# Fitting an antibody Fv to a mixed hydrophobic and charged site

The site on Fibrobacter stage V sporulation protein G posed a mixed chemical problem. Its strands exposed hydrophobic side chains beside basic ones, while its glycine-rich loops offered backbone groups and charges of both signs. A binder had to cover the nonpolar surface without leaving buried polar groups unpaired.

Target sequence: MNYMTMKKAELVAKINELESSINNGNKAAAFDCLSVTNVQVFPFKEGPSIGHMKGLAVVVLNDQMMIRGLRIMDGENGLYVGYPNDPFYKGEDFRCICNPITRLLREHIETCVLEKYQAAIAA

Starting Fv: VH: QVQLVQSGAEVKKPGASVKVSCKASGYTFTDYVVEWVRQAPRQGLEWMGEIYSVEDFPRLNQKFKDRVTMTRDTSTSTVYMELSSLRSEDTAVYYCARADLMEPDLYWGQGTLVTVSS VL: DIVMTQTPLSLSVTPGQPASISCRSSQSLRGSKGKNYLYWYLHKPGQPPQLLIYEASKRFSGVPDRFSGSGSGTDFTLKISRVEAEDVGVYYCMQGGSEQKTFGGGTKVEIK

Predicted structure:
């Protein structure tokens, strides 16, 4: 092995290391902000026994994560979005398996879902 | 002309499972929620859960969530309720039901008697 | 879960006389636009339950006008202005104001 061969391989390894670091930074930036990129709604047909749940929804976040089982519900102050229950929770109350933990994300998802829902029932 | 036809009566031993079917006809199956209610002798009515037929995502009574499974088959327009680890207290008539939006009717299956005895 | 408390447990009524059944929920059943997600059923042995009243006060199709529902929030009442022989059975309230639908304990109505 000569110095030119060792030095060249060493330089290539360094370049690969730096490229990986840049790519990891770009991936982290892609996750800075969660945004709804797709919504599908499934309105229930109205009926006397339906109750306060008006339909179901599915959202996709950043074209990368899908949440199924969102509920469109009627509360005293209007329609809102409920999140799927944790099927393994044993307590007497309910726990969601997933939900937004910031007000801004919760409002963003709710706006997107309810706008799609209103458009679907208006058609 | 809406019909909900349930599977026949079943006799089971404690610890077994039962799967009751509810075949729908006369409407667009994928547009509606199907509910399950049971009535036990000397007991009141009890909501078992409901399933929306477009997605296989049931809401189950928490009392039974470890023992009840609800599924559907859109190709046969059929909803299923399965109750496992049967006990004598599960002896009941099990009903499926669906509400009609366009005409305010409630459609019931004929009921399925499940008897749990040793 | 929303607990539904029904009173009385039974009624014995002279034909043609009124009957009144109370139902109380542990949480409000209000939705928007004045809706209350409270339902009244009549169950007779060997038959599926019959829906009488939906959304607290709306009579279901084909239900006689002697049946009326009232109340809001947590307190609800079913009234039968003149009880007839065909009205015998067990009456249940049910709440649809949460994802866990629950029935009251039932009120047996008999003719004396």
């Amino acid at each position: 092995m000569n110095y030119m061969t060792m030095k060249k391989a060493e330089l290539v390894a360094k370049i690969n290391e730096l490229e990986s670091s840049i790519n990891n930074g770009n991936k982290a930036a892609a996750f800075d902000c969660l945004s709804v990129t797709n919504v599908q709604v499934f309105p229930f047909k109205e009926g006397p026994s339906i109750g306060h749940m008006k339909g179901l929804a599915v959202v996709v976040l950043n074209d990368q994560m899908m949440i199924r089982g969102l509920r469109i519900m009627d509360g005293e102050n209007g329609l809102y979005v409920g999140y799927p229950n944790d099927p393994f929770y044993k307590g007497e109350d309910f726990r969601c398996i997933c939900n937004p933990i910031t007000r801004l994300l919760r409002e963003h998802i709710e706006t997107c879902v309810l706008e799609k829902y209103q458009a679907a029932i208006a058609a | 002309q809406v019909q909900l036809v349930q599977s026949g009566a079943e006799v089971k031993k404690p610890g077994a499972s039962v799967k009751v079917s509810c075949k729908a006809s006369g409407y667009t199956f994928t547009d509606y929620v199907v509910e399950w209610v049971r009535q036990a002798p000397r007991q009141g009515l009890e909501w078992m859960g409901e399933i929306y037929s477009v997605e296989d995502f049931p809401r189950l009574n928490q009392k039974f969530k470890d023992r009840v499974t609800m599924t559907r088959d859109t190709s046969t327009s059929t909803v299923y309720m399965e109750l496992s680890s049967l006990r004598s207290e599960d002896t009941a008539v099990y009903y499926c039901a669906r509400a009609d939006l366009m005409e305010p009717d409630l459609y019931w299956g004929q009921g399925t008697l499940v008897t749990v005895s040793s | 879960d929303i607990v539904m408390t029904q009173t009385p447990l039974s009624l014995s009524v002279t034909p043609g006389q009124p009957a009144s059944i109370s139902c109380r929920s542990s949480q409000s059943l209000r939705g928007s636009k004045g809706k209350n997600y409270l339902y009244w059923y009549l169950h007779k042995p060997g038959q599926p339950p019959q829906l009488l009243i939906y959304e607290a006060s709306k009579r279901f199709s084909g239900v006689p006008d002697r049946f009326s529902g009232s109340g809001s929030g947590t307190d609800f009442t079913l009234k039968i202005s003149r009880v007839e022989a065909e009205d015998v059975g067990v009456y249940y309230c049910m709440q649809g104001g949460s994802e866990q639908k629950t029935f009251g304990g039932g009120t047996k109505v008999e003719i004396k």

All structures and binding effects here were inferred by computation, not observed. Binder residues are marked HC (heavy chain) or LC (light chain), and unmarked residues belong to the target. Numbering is sequential along each chain rather than by an antibody scheme. Each mutant was compared with the template, the best design up to that point.

## 1. HC position 52 and LC position 100

The predicted affinity class for Y to K at HC position 52, with Q to F at LC position 100, was compromised. In CDR-H2, HC Y52 had rested against the target's F44 and L56, whereas lysine reached only F44. In CDR-L3, LC F100 met F94 as glutamine had. Elsewhere, LC L51 left P48, and LC K101 lost its hydrogen bond to the S49 backbone.

A charge probably suited the hydrophobic patch less than a ring did, although neither substitution was tested alone. The template stayed unchanged.

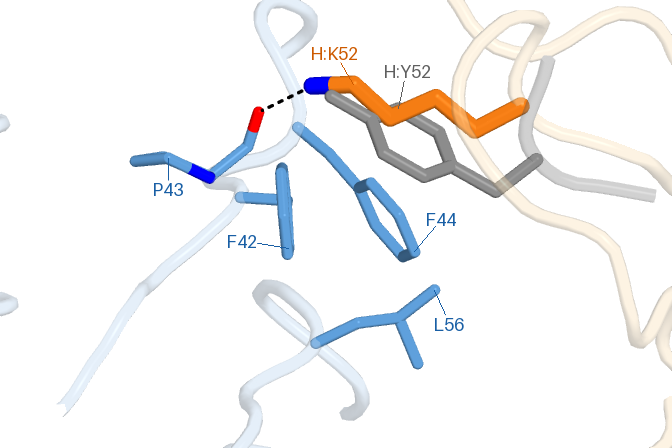
Y to K at HC position 52 near target F44 and L56, with the old side chain gray, the new one orange and target residues blue. The close-ups each come from a single predicted structure, whose polar contacts are dashed; a bond that most other predictions lack is treated as absent in the text.

## 2. HC position 52 and LC position 99

In comparison to the template, the mutant carrying Y to F at HC position 52 and E to D at LC position 99 showed a gain in predicted affinity. HC F52 kept a ring against F44 and exchanged L56 for M53. The shorter acid in CDR-L3 preserved the salt bridge to R71, gave up M73 and N85, and formed a hydrogen bond with H52.

Either a less polar ring or a better placed carboxylate could have helped. Both substitutions entered the template.

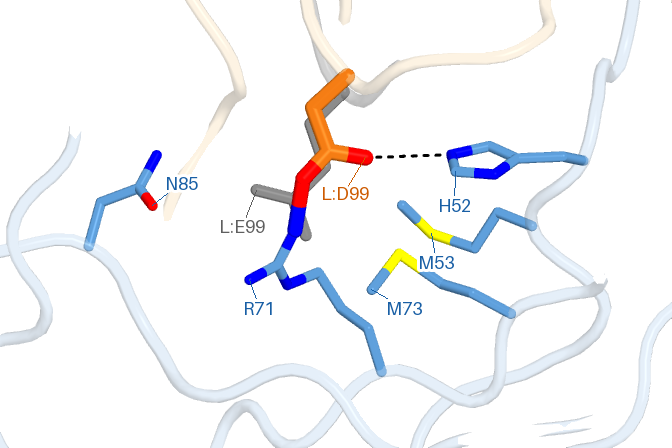
E to D at LC position 99, with target H52, R71, M73 and N85.

## 3. LC positions 55 and 99

Once E to R at LC position 55 and D to G at LC position 99 were in the sequence, predicted affinity was far lower. LC E55 in CDR-L2 had lain near the like-charged E46, while LC D99 had engaged H52 and R71. The mutant could not be placed reliably on the target, so its contacts were unknown. Losing the aspartate and loosening CDR-L3 may have outweighed any relief of repulsion. Neither substitution was kept.

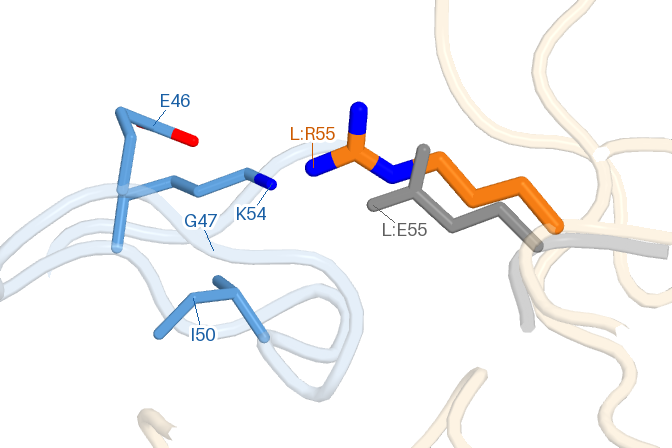
E to R at LC position 55, with target E46, G47, I50 and K54.

## 4. LC position 101

On this prediction, K to V at LC position 101 made binding weaker. The CDR-L3 lysine had donated a hydrogen bond to the S49 backbone. Valine, short and without a side-chain donor, found no lasting partner, and a new contact between HC L101 and K45 apparently did not compensate. The template retained lysine.

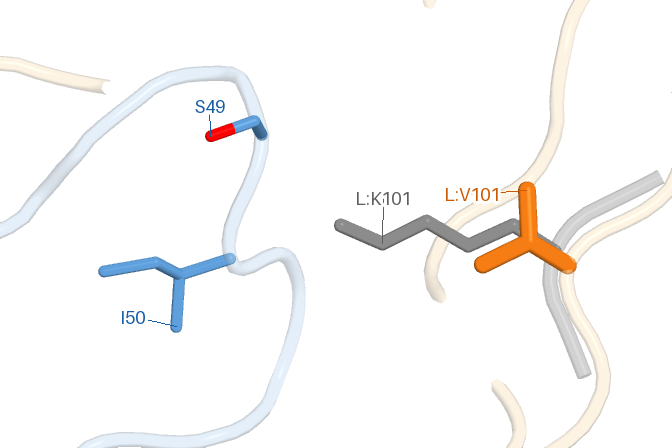
K to V at LC position 101, with target S49 and I50.

## 5. HC positions 55 and 99

Had E to Q at HC position 55 and A to G at HC position 99 been adopted, the target would have been held far more weakly, by prediction. HC E55 in CDR-H2 had leaned on L56, and HC A99 in CDR-H3 had only grazed P48 and S49. No dependable complex emerged for the mutant.

Those modest contacts did not explain so large a loss, though removing a charge or making CDR-H3 more flexible might have contributed. The template stood.

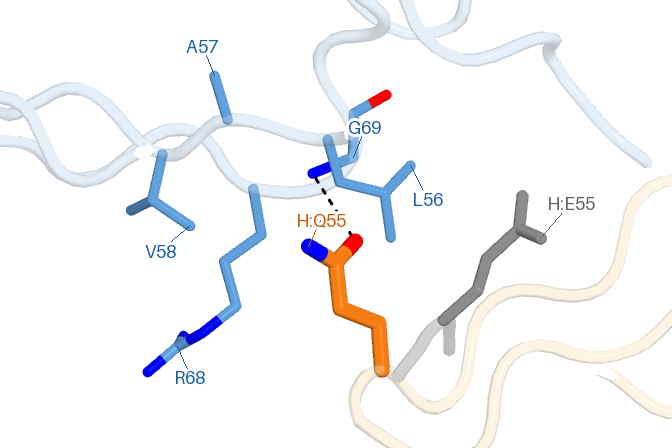
E to Q at HC position 55, with target L56, V58 and R68.

## 6. HC positions 55, 58 and 99

Model output for E to Q at HC position 55, P to I at HC position 58 and A to G at HC position 99 was greatly impaired binding. HC P58 in CDR-H2 had made no persistent target contact, and the binding geometry was again uncertain. Isoleucine did not rescue the other two substitutions, and its own effect could not be judged. All three were discarded.

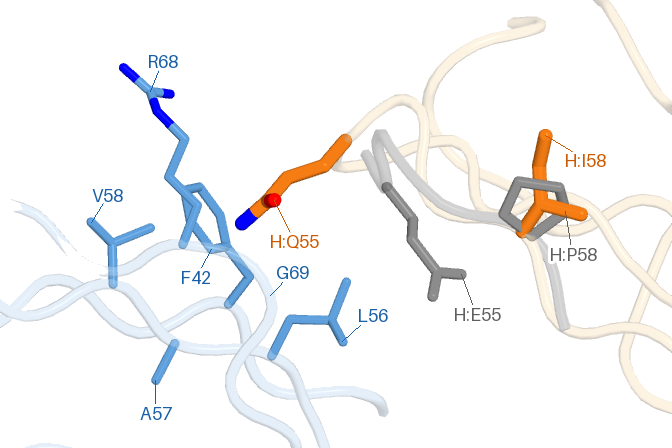
E to Q at HC position 55 and P to I at HC position 58, laid onto the template's pose near target F42, L56 and R68.

## 7. LC positions 96 and 99

For G to S at LC position 96 with D to Y at LC position 99, predicted affinity was classed as compromised. LC S96 preserved the main-chain hydrogen bond from CDR-L3 to H52. LC Y99 lay against F94, abandoning the aspartate's bonds to H52 and R71.

New contacts appeared from HC A99 to S49, HC L101 to E46 and LC S98 to H52. The lost charge pairing plausibly mattered more, although serine could have shared the blame. The template was unchanged.

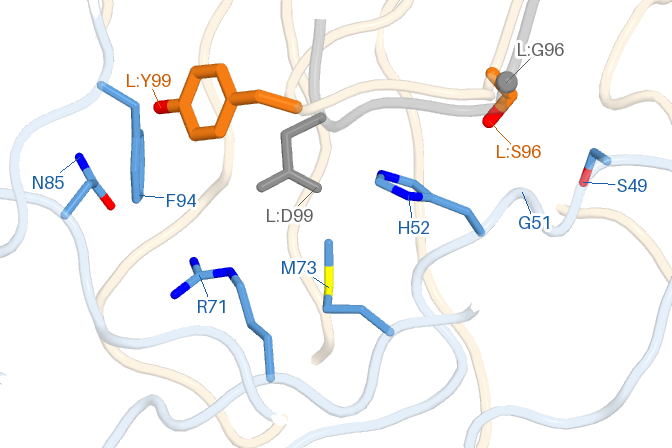
D to Y at LC position 99 and G to S at LC position 96, with target H52, R71 and F94.

## 8. LC position 37

Compared with the template, the mutant carrying Y to E at LC position 37 showed a large loss of predicted affinity. This CDR-L1 tyrosine had nestled against G51, H52, K54 and D74, hydrogen bonding to the last two. The mutant gave no trustworthy arrangement on the target. Glutamate presumably could not replace the ring's broad surface, and it may have repelled D74. Tyrosine stayed.

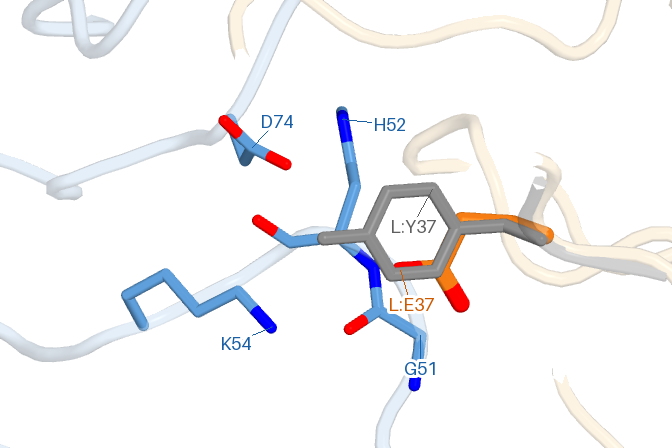
Y to E at LC position 37, laid onto the template's pose beside target G51, H52, K54 and D74.

## 9. HC position 100

Once D to S at HC position 100 was in place, computed affinity was higher. The CDR-H3 aspartate had lacked a stable target partner, and serine only brushed I50. Elsewhere, HC E55 left L56 for a salt bridge with R71, while LC D99 lost its bridge to that arginine.

The local contacts did not explain the gain, though removing an unpartnered charge may have lowered the cost of shedding water. HC S100 joined the template.

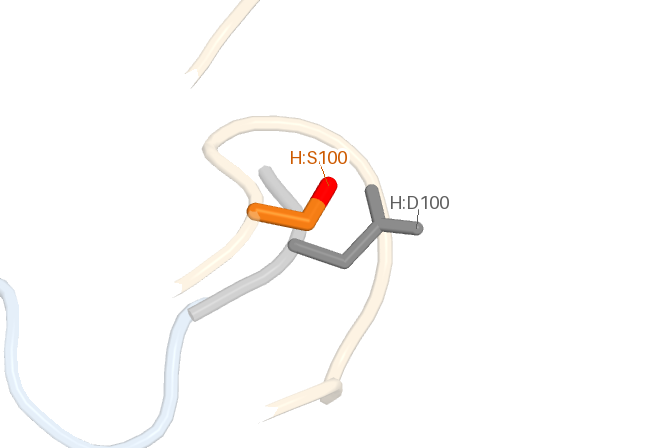
D to S at HC position 100, with no target residue close enough to be drawn.

## 10. LC positions 28, 31 and 32

On this prediction, S to G at LC position 28, G to N at LC position 31 and S to T at LC position 32 made binding much weaker. Within CDR-L1, LC position 28 remained at the fringe of E76. LC S32 had hydrogen bonded to D74 and the G75 backbone, but threonine lay against N77 instead, and LC N31 took up D74. HC K65 also parted from K90, and LC Q100 from F94.

The larger residues may have disturbed a close fit between loops, but no substitution was isolated. None was retained.

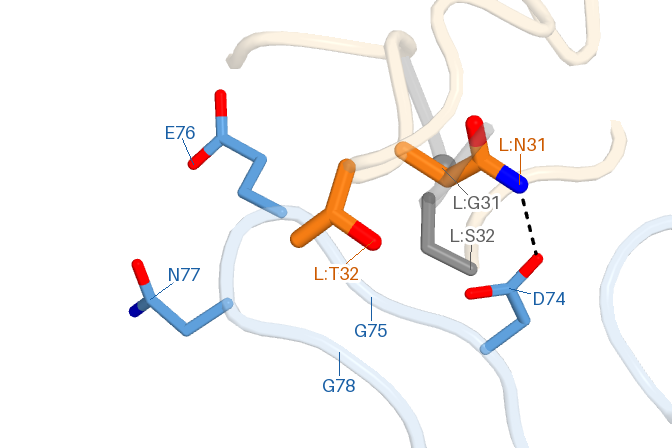
S to T at LC position 32 and G to N at LC position 31, with target D74, G75, E76 and N77.

## 11. HC position 99 and LC positions 96 and 100

Had A to P at HC position 99, G to P at LC position 96 and Q to R at LC position 100 been adopted, the expected hold on the target would have been far weaker. HC A99 had skimmed S49, LC G96 had bonded to H52 through the main chain, and LC Q100 had rested on F94. The mutant had no well-defined binding mode. Proline restricts the backbone and removes its amide hydrogen, so either CDR3 loop might have been distorted, though arginine could also have contributed. The template stood.

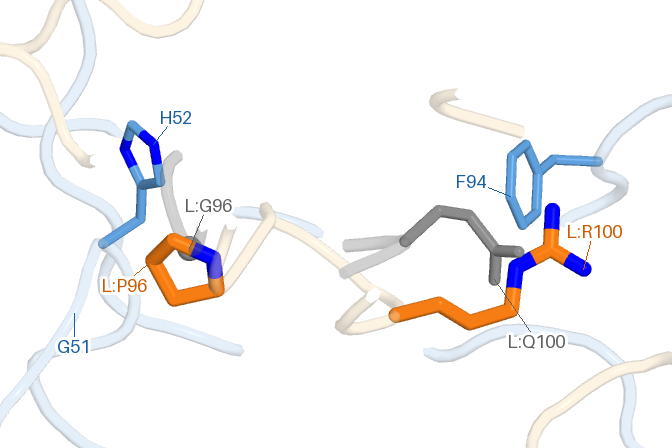
G to P at LC position 96 and Q to R at LC position 100, with target G51, H52 and F94.

## 12. LC position 100

Model output for Q to N at LC position 100 was impaired binding. Shorter by a methylene, asparagine scarcely reached F94, suggesting that side-chain length mattered. HC F52 replaced HC V54 against L56, and hydrogen bonds from HC K65 and HC L101 to the backbones of G91 and K45, respectively, disappeared. Glutamine was kept.

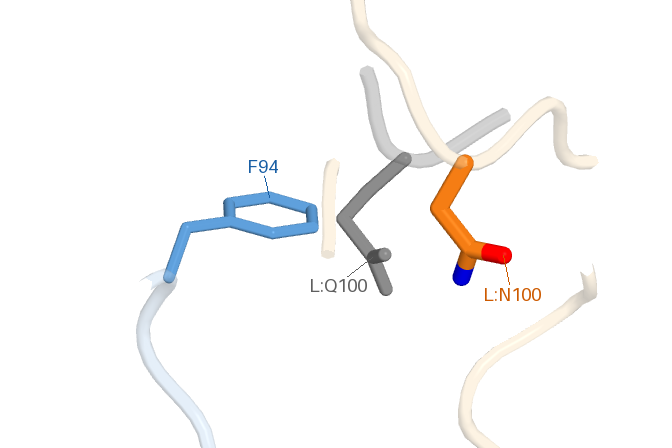
Q to N at LC position 100, with target F94.

## 13. LC positions 39 and 96

The predicted affinity class for Y to T at LC position 39, with G to E at LC position 96, was improved. In CDR-L1, threonine surrendered the tyrosine's contacts with P48 and G51, including a hydrogen bond to the G51 backbone. LC E96 kept the main-chain bond to H52 and added packing against S49 and G51. HC E35, HC E55 and HC L106 met S49, L56 and P48 respectively, and LC K35 no longer sat near the like-charged K54.

Glutamate may have offset the lost ring by covering the same target loop, but the effects were not separated. Both substitutions entered the template.

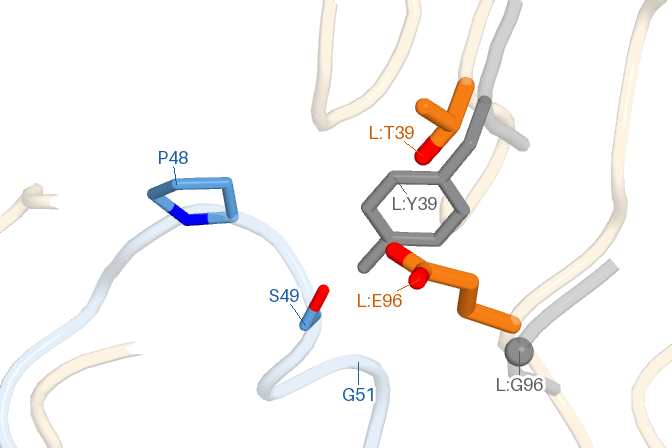
G to E at LC position 96 and Y to T at LC position 39, with target P48, S49 and G51.

## 14. HC positions 31 and 58 and LC position 39

In comparison to the template, the mutant carrying D to K at HC position 31, P to I at HC position 58 and T to Y at LC position 39 gained predicted affinity. Neither HC position, in CDR-H1 and CDR-H2, engaged the target consistently before or after. The restored LC Y39 hydrogen bonded to the I50 backbone. HC E55 traded L56 for F42 and a salt bridge with R68, HC F57 traded P87 for M53, and HC E35 left S49.

Removing proline may have let CDR-H2 resettle, but credit could not be divided. All three substitutions were carried forward.

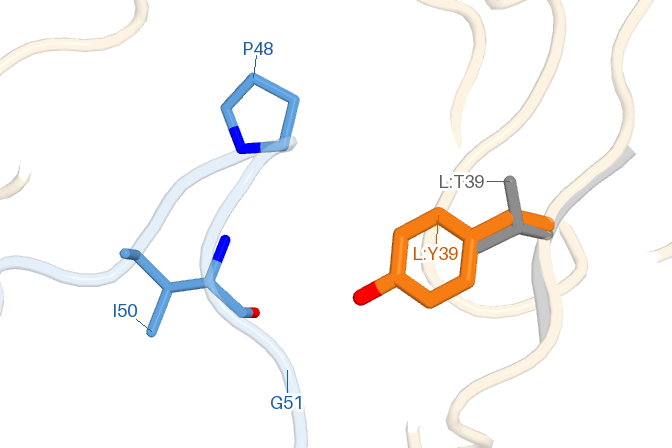
T to Y at LC position 39, with target P48, I50 and G51.

## What the target asked of a binder

Mutant 14 was the best design, with predicted binding far better than the start. It differed from the start by HC K31, HC F52, HC I58, HC S100, LC E96 and LC D99, and its interface was modelled with confidence.

Final Fv: VH: QVQLVQSGAEVKKPGASVKVSCKASGYTFTKYVVEWVRQAPRQGLEWMGEIFSVEDFIRLNQKFKDRVTMTRDTSTSTVYMELSSLRSEDTAVYYCARASLMEPDLYWGQGTLVTVSS VL: DIVMTQTPLSLSVTPGQPASISCRSSQSLRGSKGKNYLYWYLHKPGQPPQLLIYEASKRFSGVPDRFSGSGSGTDFTLKISRVEAEDVGVYYCMQEGSDQKTFGGGTKVEIK

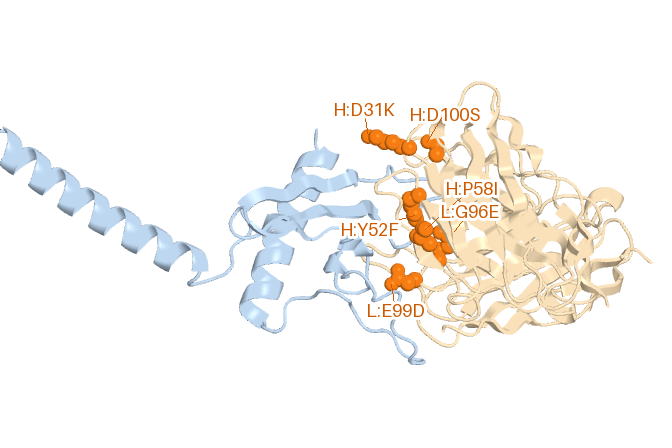
The final complex, with the target pale blue, the binder pale orange and side chains that differ from the start as orange spheres.

On the strands, the predictions favored nonpolar side chains at HC positions 52, 54 and 57, covering F42, F44, M53 and L56. Beside that patch they favored acids, with HC E55 finally paired to R68 and LC D99 to R71. Along the loops, they favored tyrosine at LC position 37, serine at LC position 32 against D74 and G75, glutamine's reach from LC position 100 to F94, and a CDR-L3 backbone able to bond with H52.

Single substitutions argued against an acid at LC position 37, asparagine at LC position 100 and valine at LC position 101, and preferred serine to aspartate at HC position 100. Combined substitutions warned, less specifically, against lysine at HC position 52, removing the acid at LC position 99, enlarging LC positions 31 and 32, and introducing glycine or proline into either CDR3.